# Reading a nanobody interface on a MafI family protein

The target is a MafI family immunity protein from Rathayibacter, or possibly one domain of it. Its binding site is a helical surface where acidic side chains lie among hydrophobic ones.

The target sequence: MDKKLQALREQQLSDLLERTIGMMNPDQAQRVTDYLDHGEYALCLDQLAYELSEIDEPLPTNVIQTIVSLGTTMGLDPRSWQVLRSE

The starting binder, a nanobody: QVQLQESGGGLVQAGGSLTLSCAVSGLPSRRYIIGWFRQAPGKEREFVAAILWFAPVTYYTDSVKGRFTISRDNAKNTVFLQMNSLKPEDTAVYYCAAMKLSNIGGLGSPELYEYWGQGTQVTVSS

A model of the two together, with the target as the first chain:
């Protein structure tokens, strides 16, 4: 991954984490953050989608839209986020 | 160089208020947690409160909920601990500390915090 694309992914996932970390307990947040700190951007997004799917409440629509956009742009399997429920 | 500098400690009567400050510089990245711990004489260091360096997400130990508020000044690289309704059992040396966000599952474990201030004494008289 070239340096500019890596920097973009880092920024995109960091911004998404900022918006969602308060929805997760510390153990959930740790699993997501660990992938980001190691530059595992695809795993970070997949893990975030999984941890958010464990929440009993509907998610903000803009969070889901951002996850879908990033997952699509990164060429990831959409099954990771198809289970997310919008408000 | 990461530096954490506490200030604002002192002597206060029970029921009173005090604000502690932690000046933070040199963090390797934004993905850090700033926490407050306290240590009374003869006791182990215990978790009080924490805030994410990059987001206004906070955590508190049960005994301080509703009395203490942790906050961050985005412009000054400073974390504050506002302590209200102080009790004699709040008497301790208060330390600010920093840990990587990826260790957040161990938020209350002092051994996971990489950087520590020197501490500031808070004494609550009856």
């Amino acid at each position: 991954m070239d340096k500019k694309l890596q920097a973009l992914r880092e920024q995109q996932l960091s911004d998404l984490l900022e918006r969602t970390i308060g929805m997760m307990n510390p153990d959930q947040a740790q699993r997501v953050t660990d992938y980001l700190d190691h530059g595992e951007y695809a795993l970070c997004l997949d893990q975030l989608a999984y941890e958010l799917s464990e929440i009993d409440e509907p998610l903000p629509t803009n969070v889901i839209q951002t996850i879908v956009s990033l997952g699509t742009t990164m060429g990831l399997d959409p099954r990771s986020w198809q289970v997310l429920r919008s408000e | 160089q990461v530096q954490l500098q506490e200030s604002g400690g002192g002597l206060v009567q029970a029921g009173g208020s005090l604000t502690l400050s932690c000046a933070v510089s040199g963090l390797p990245s934004r993905r850090y947690i700033i926490g407050w711990f306290r240590q009374a004489p003869g006791k182990e260091r215990e978790f009080v409160a924490a805030i994410l360096w990059f987001a206004p997400v906070t955590y508190y130990t049960d005994s301080v909920k509703g009395r203490f508020t942790i906050s961050r000044d985005n412009a000054k690289n400073t974390v504050f601990l506002q302590m209200n309704s102080l009790k004699p059992e709040d008497t301790a040396v208060y330390y600010c500390a920093a840990m990587k966000l990826s260790n957040i599952g161990g938020l209350g474990s002092p051994e996971l915090y990489e950087y520590w201030g020197q501490g500031t004494q808070v004494t609550v008289s009856s």

Residues are numbered sequentially along each chain, without an antibody numbering scheme. All structures and binding outcomes here come from computation, and none from measurement. Each mutant is made from, and compared with, the best design so far, called the working design.

## CDR2 and CDR3 across the helical face

The binder's Asn103, in CDR3, only grazes the target's Gln30. What does N103R do there? It brings a large predicted loss, and the mutant cannot be placed reliably on the target. So faint an original contact does not explain the result.

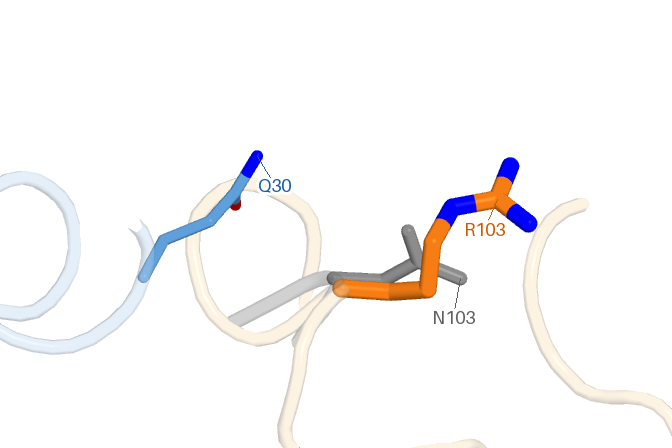
N103R beside target Gln30, with the old side chain gray, the new one orange and target residues blue, as in every close-up. Throughout, dashed lines are the polar contacts of just the one model drawn; a bond that most other predictions lack is treated as absent in the text.

In CDR2, Phe54 rests against the target's Glu18. How does F54L compare? Computed binding goes up sharply, and this mutant becomes the working design. Leu54 reaches target Leu17 as well as Glu18, and the binder's Arg30 gains a salt bridge to Asp15, although its Ser102 loses a backbone hydrogen bond to Gln30. A branched aliphatic side chain probably fits this stretch of helix better than a flat ring.

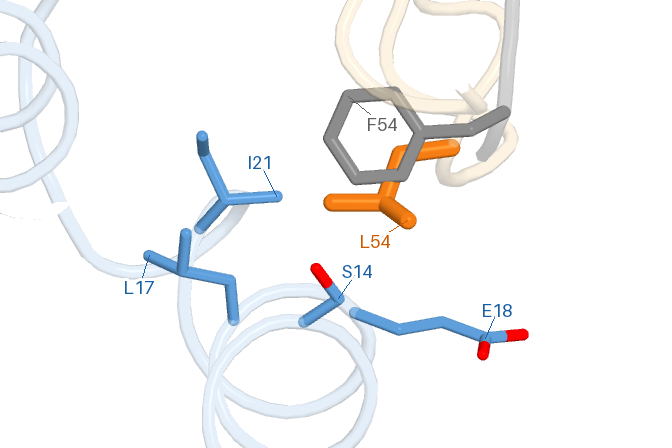
F54L with target Ser14, Leu17, Glu18 and Ile21.

Leu107 in CDR3 has no lasting contact with the target. What comes of L107Y? Predicted affinity is essentially unchanged, so leucine stays. The tyrosine meets target Pro26, and the binder's Ser102 settles against Asp37, but added contact at the rim apparently counts for little.

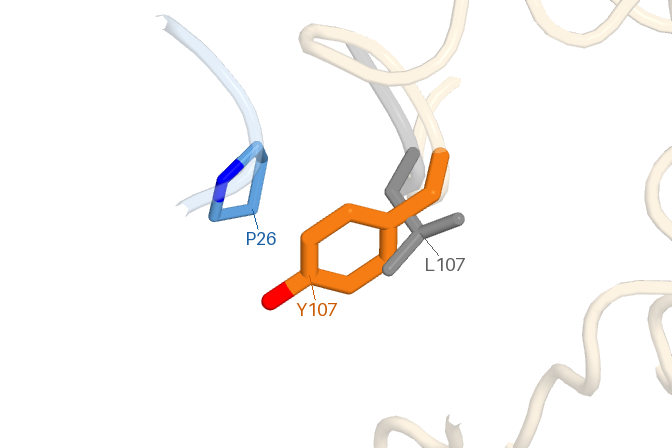
L107Y with target Pro26.

## CDR1 and the acidic surface

The binder's Arg31 forms salt bridges with target Glu10 and Asp37, hydrogen bonds to Ser14 and leans on Leu36. How does R31K fare? Computed binding holds level, and arginine remains. Lysine keeps Glu10 and Leu36 but gives up Asp37 and Ser14. Meanwhile, the binder's Leu54, Ser102 and Leu107 pick up packing on Ser14, Asp37 and Pro26, respectively. Either these compensate, or arginine's polar network is worth less than it appears.

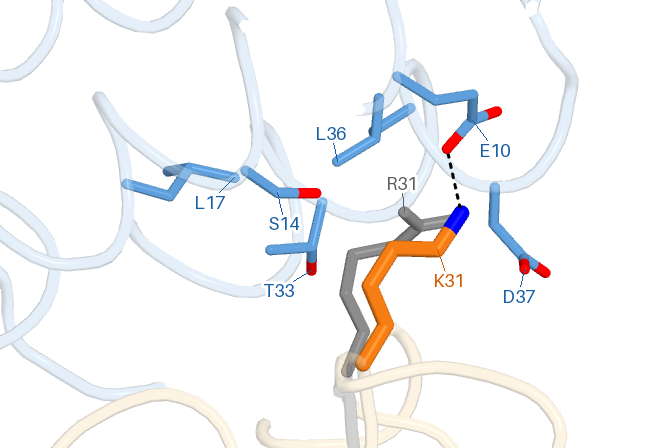
R31K with target Glu10, Ser14, Leu36 and Asp37.

## The surface around Pro26 and Gln30

The binder's Ala55 touches target Glu18, and its Gly105 makes a backbone hydrogen bond to Gln30. What happens with A55R and G105L together? The pair is computed to be strongly unfavorable. Arg55 hydrogen bonds to the backbone of Glu18 and lies against Ile21, while Leu105 keeps the bond to Gln30 and packs against Pro26, Asp27 and Gln30. The binder's Arg31 gains contact with Thr33, but its Ile104 leaves Ala29. Extra bulk may shift the loops, though neither substitution can be blamed individually.

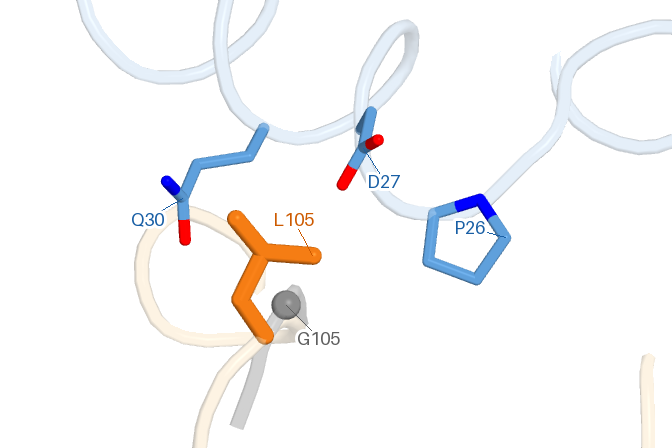
G105L with target Pro26, Asp27 and Gln30.

Back at the binder's Asn103, with its faint touch on target Gln30, what does N103A change? Predicted affinity hardly moves, and the working design stands. Alanine brushes Gln30 just as lightly, suggesting that the asparagine's amide contributes little.

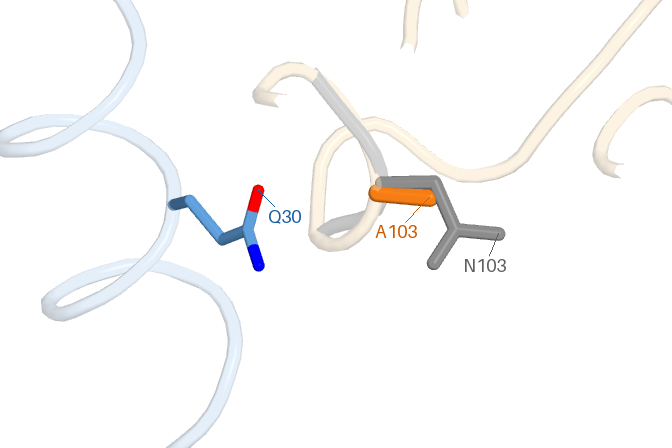
N103A with target Gln30.

The binder's Ile104 nestles among target Pro26, Ala29 and Gln30. How does this spot respond to I104F? Computed binding goes down steeply, with no dependable model of the complex. Phenylalanine is also hydrophobic, so the likely problem is shape: its rigid ring may not fit where isoleucine does.

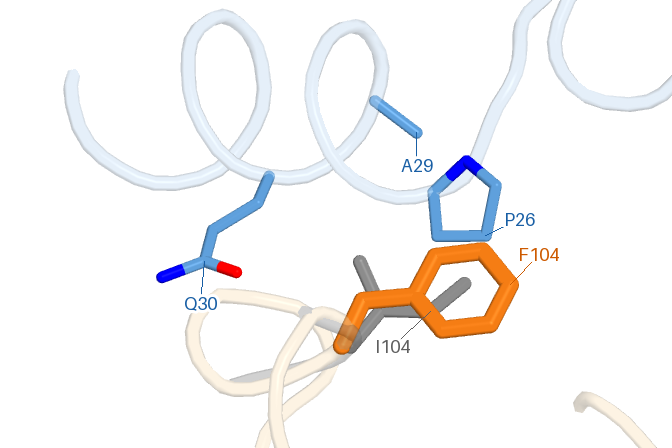
I104F with target Pro26, Ala29 and Gln30.

## The patch around Ile21 and Thr33

The binder's Leu54 lies on target Leu17 and Glu18, while Ser102 contacts Thr33 and Asp34 and hydrogen bonds to Asp37. What follows from L54F with S102Y? Predicted affinity decreases greatly. Phe54 loses Leu17. Tyr102 packs on Thr33 and Asp37 without the hydrogen bond to Asp37, and both it and Ile104 make backbone hydrogen bonds to Gln30. The binder's Arg31 lets go of Leu36 and Asp37. Undoing the earlier F54L could account for much of the loss, so tyrosine's share is uncertain.

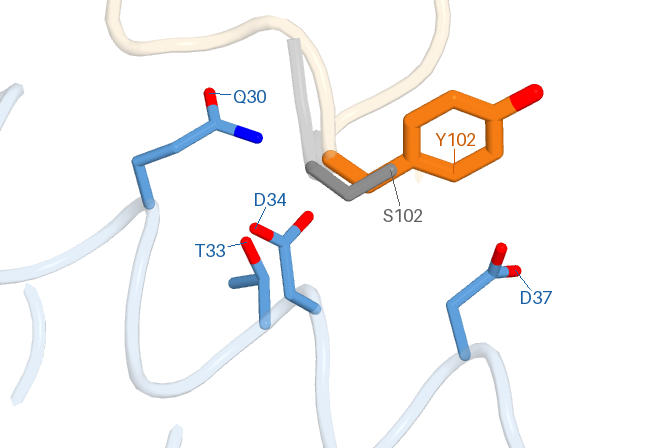
S102Y with target Gln30, Thr33, Asp34 and Asp37.

Tyr59 in CDR2 rests on target Pro26, and the binder's Ser102 has its hydrogen bond to Asp37. Where do Y59K and S102V lead? Together they are predicted to diminish binding severely, leaving the binder's position uncertain. Lysine lacks a ring to lay against proline, and valine lacks a hydroxyl to offer aspartate, so either could be responsible.

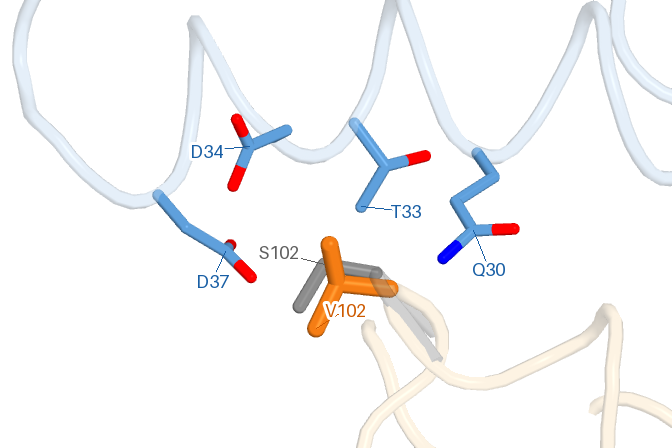
S102V with target Gln30, Thr33, Asp34 and Asp37.

Leu101 in CDR3 spans target Ile21 and Thr33. What is the effect of L101T? The result is a large predicted loss. Threonine still touches Thr33 but no longer reaches Ile21. Shorter and more polar, it probably leaves that hydrophobic surface poorly covered.

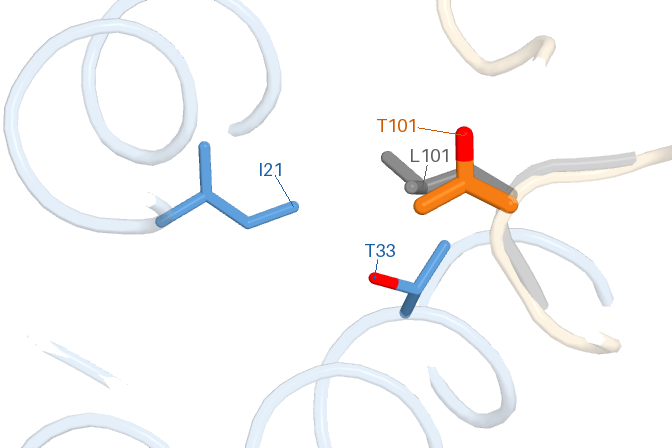
L101T with target Ile21 and Thr33.

The binder's Arg30 forms salt bridges with target Asp15 and Glu18. What if R30K is combined with L101P, at the leucine on Ile21 and Thr33? Computed binding falls a long way, and no trustworthy arrangement emerges. Proline lacks leucine's reach and constrains the backbone, which could be enough. Lysine preserves the charge at position 30, but its own effect cannot be separated.

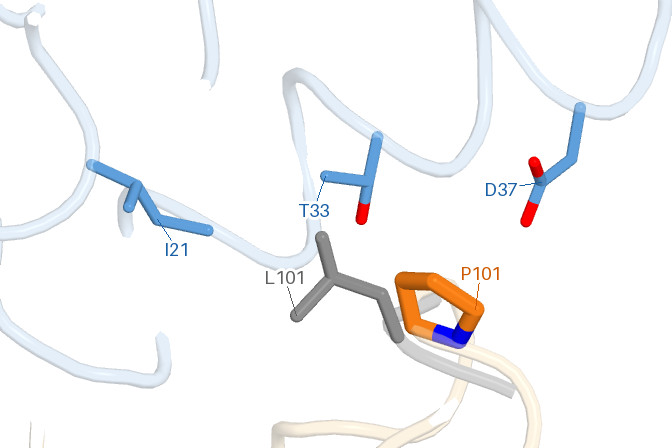
L101P with target Ile21, Thr33 and Asp37.

## The loops facing Glu18 and Gln30

The binder's Ala55 sits against target Glu18, and Asn103 skims Gln30. How do A55D and N103Q perform together? They are computed to be highly unfavorable. Asp55 contacts Ile21 instead of Glu18, while Gln103 remains marginal. Repulsion between the new aspartate and Glu18 is plausible, although the glutamine may contribute too.

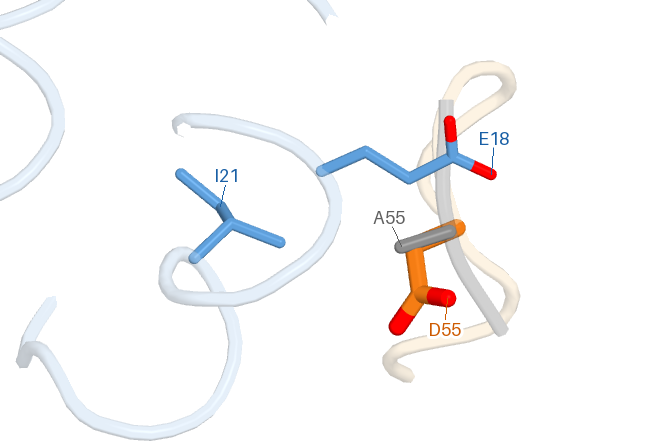
A55D with target Glu18 and Ile21.

In CDR1, Arg30 pairs with target Asp15 and Glu18, and Arg31 engages Glu10, Ser14, Leu36 and Asp37. What do R30F and R31S do? Predicted affinity decreases markedly, and the complex cannot be modelled with confidence. The loop loses all its positive charge opposite an acidic surface, and serine is probably too short to cover Leu36. Which loss matters more is unresolved.

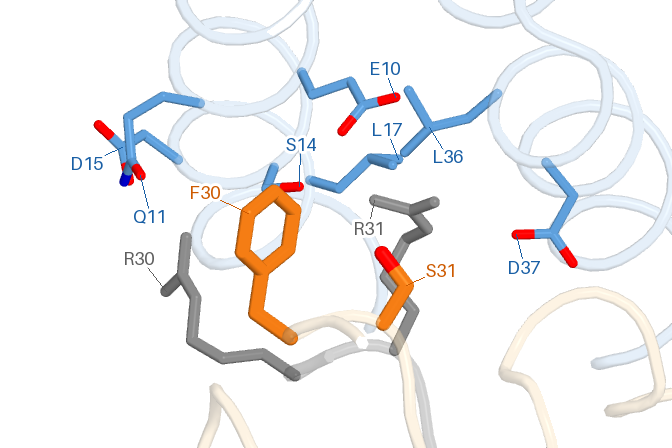
R30F and R31S with target Glu10, Ser14, Asp15, Leu36 and Asp37.

The binder's Gly105 meets target Gln30 through a backbone hydrogen bond. How does G105A turn out? It is predicted to boost binding, and this mutant becomes the working design. Alanine keeps the bond and adds packing against Gln30, while neighboring Ile104 gains its own backbone hydrogen bond to that residue. A methyl group may fill a small gap and steady the loop without crowding it.

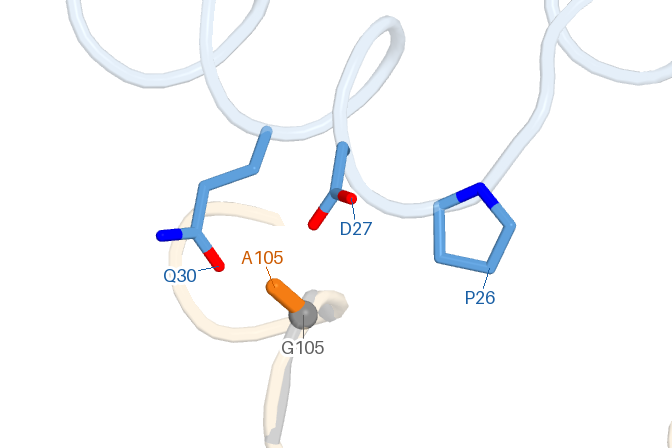
G105A with target Pro26, Asp27 and Gln30.

## The surface from Ile21 to Leu36

The binder's Leu101 still covers target Ile21 and Thr33. What about L101R? Computed binding goes down drastically, and the mutant has no well-defined placement. Arginine has the length, but probably brings a charge onto a largely nonpolar patch. Like threonine and proline, it cannot reproduce leucine's hydrophobic shape.

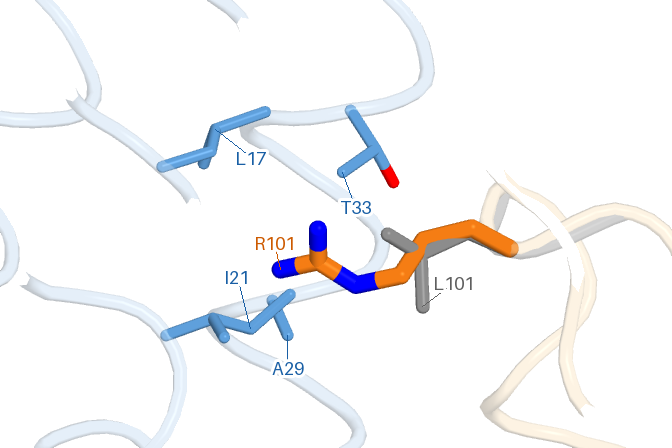
L101R overlaid on the working design's pose, with target Leu17, Ile21, Ala29 and Thr33.

The binder's Arg31 contacts target Glu10, Ser14, Leu36 and Asp37, while Asn103 just brushes Gln30. What do R31L and N103H bring? They give a clear predicted gain, and both are carried forward. Leu31 keeps only the contact with Leu36, and His103 stays at the fringe of Gln30. Elsewhere, the binder's Leu54 packs on Ser14, Ala55 packs on Glu18, and Leu101 adds a backbone hydrogen bond to Thr33. The loops may seat more snugly, though neither substitution can take the credit alone. The salt bridges from position 31 appear dispensable in this setting.

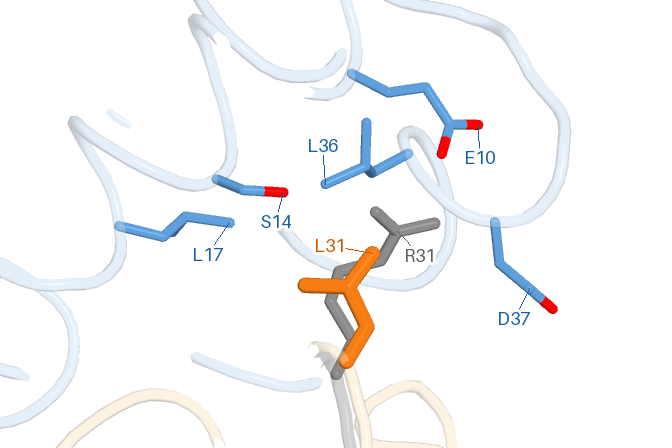
R31L with target Glu10, Ser14, Leu36 and Asp37.

## The interface as a whole

The best design overall carries R31L, F54L, N103H and G105A. Its interface is modelled with confidence, and its predicted binding is far stronger than the starting nanobody's.

Its sequence: QVQLQESGGGLVQAGGSLTLSCAVSGLPSRLYIIGWFRQAPGKEREFVAAILWLAPVTYYTDSVKGRFTISRDNAKNTVFLQMNSLKPEDTAVYYCAAMKLSHIAGLGSPELYEYWGQGTQVTVSS

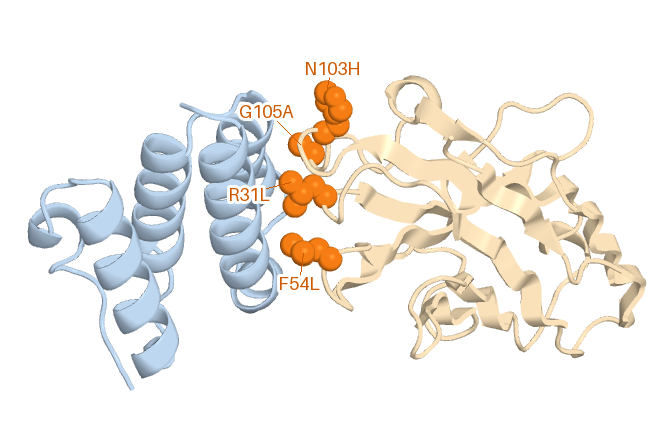
The final complex, with the target pale blue, the binder pale orange and side chains that differ from the start as orange spheres.

The predictions favor aliphatic side chains of the right shape at the heart of the interface: binder Leu54 on target Ser14, Leu17 and Glu18, Leu101 across Ile21 and Thr33, and Ile104 among Pro26, Ala29 and Gln30. Alanine suits position 105, where the backbone hydrogen bonds to Gln30. Position 31 accepts arginine, lysine or, alongside His103, leucine, all of which reach Leu36.

The favored designs also keep binder Arg30 paired with target Asp15 and Glu18, Ser102 bonded to Asp37, Tyr59 on Pro26 and a small Ala55 beside Glu18, although these positions are changed only in pairs. Leu52, which lies on Ile21, is untested.

The predictions disfavor phenylalanine at binder positions 54 and 104, polar or charged replacements at 101, and arginine at 103, an otherwise fairly tolerant position. With less certainty, they disfavor proline at 101, charge at 55 and bulk at 105. Overall, they favor a close fit to the helices over simply adding contacts or charges.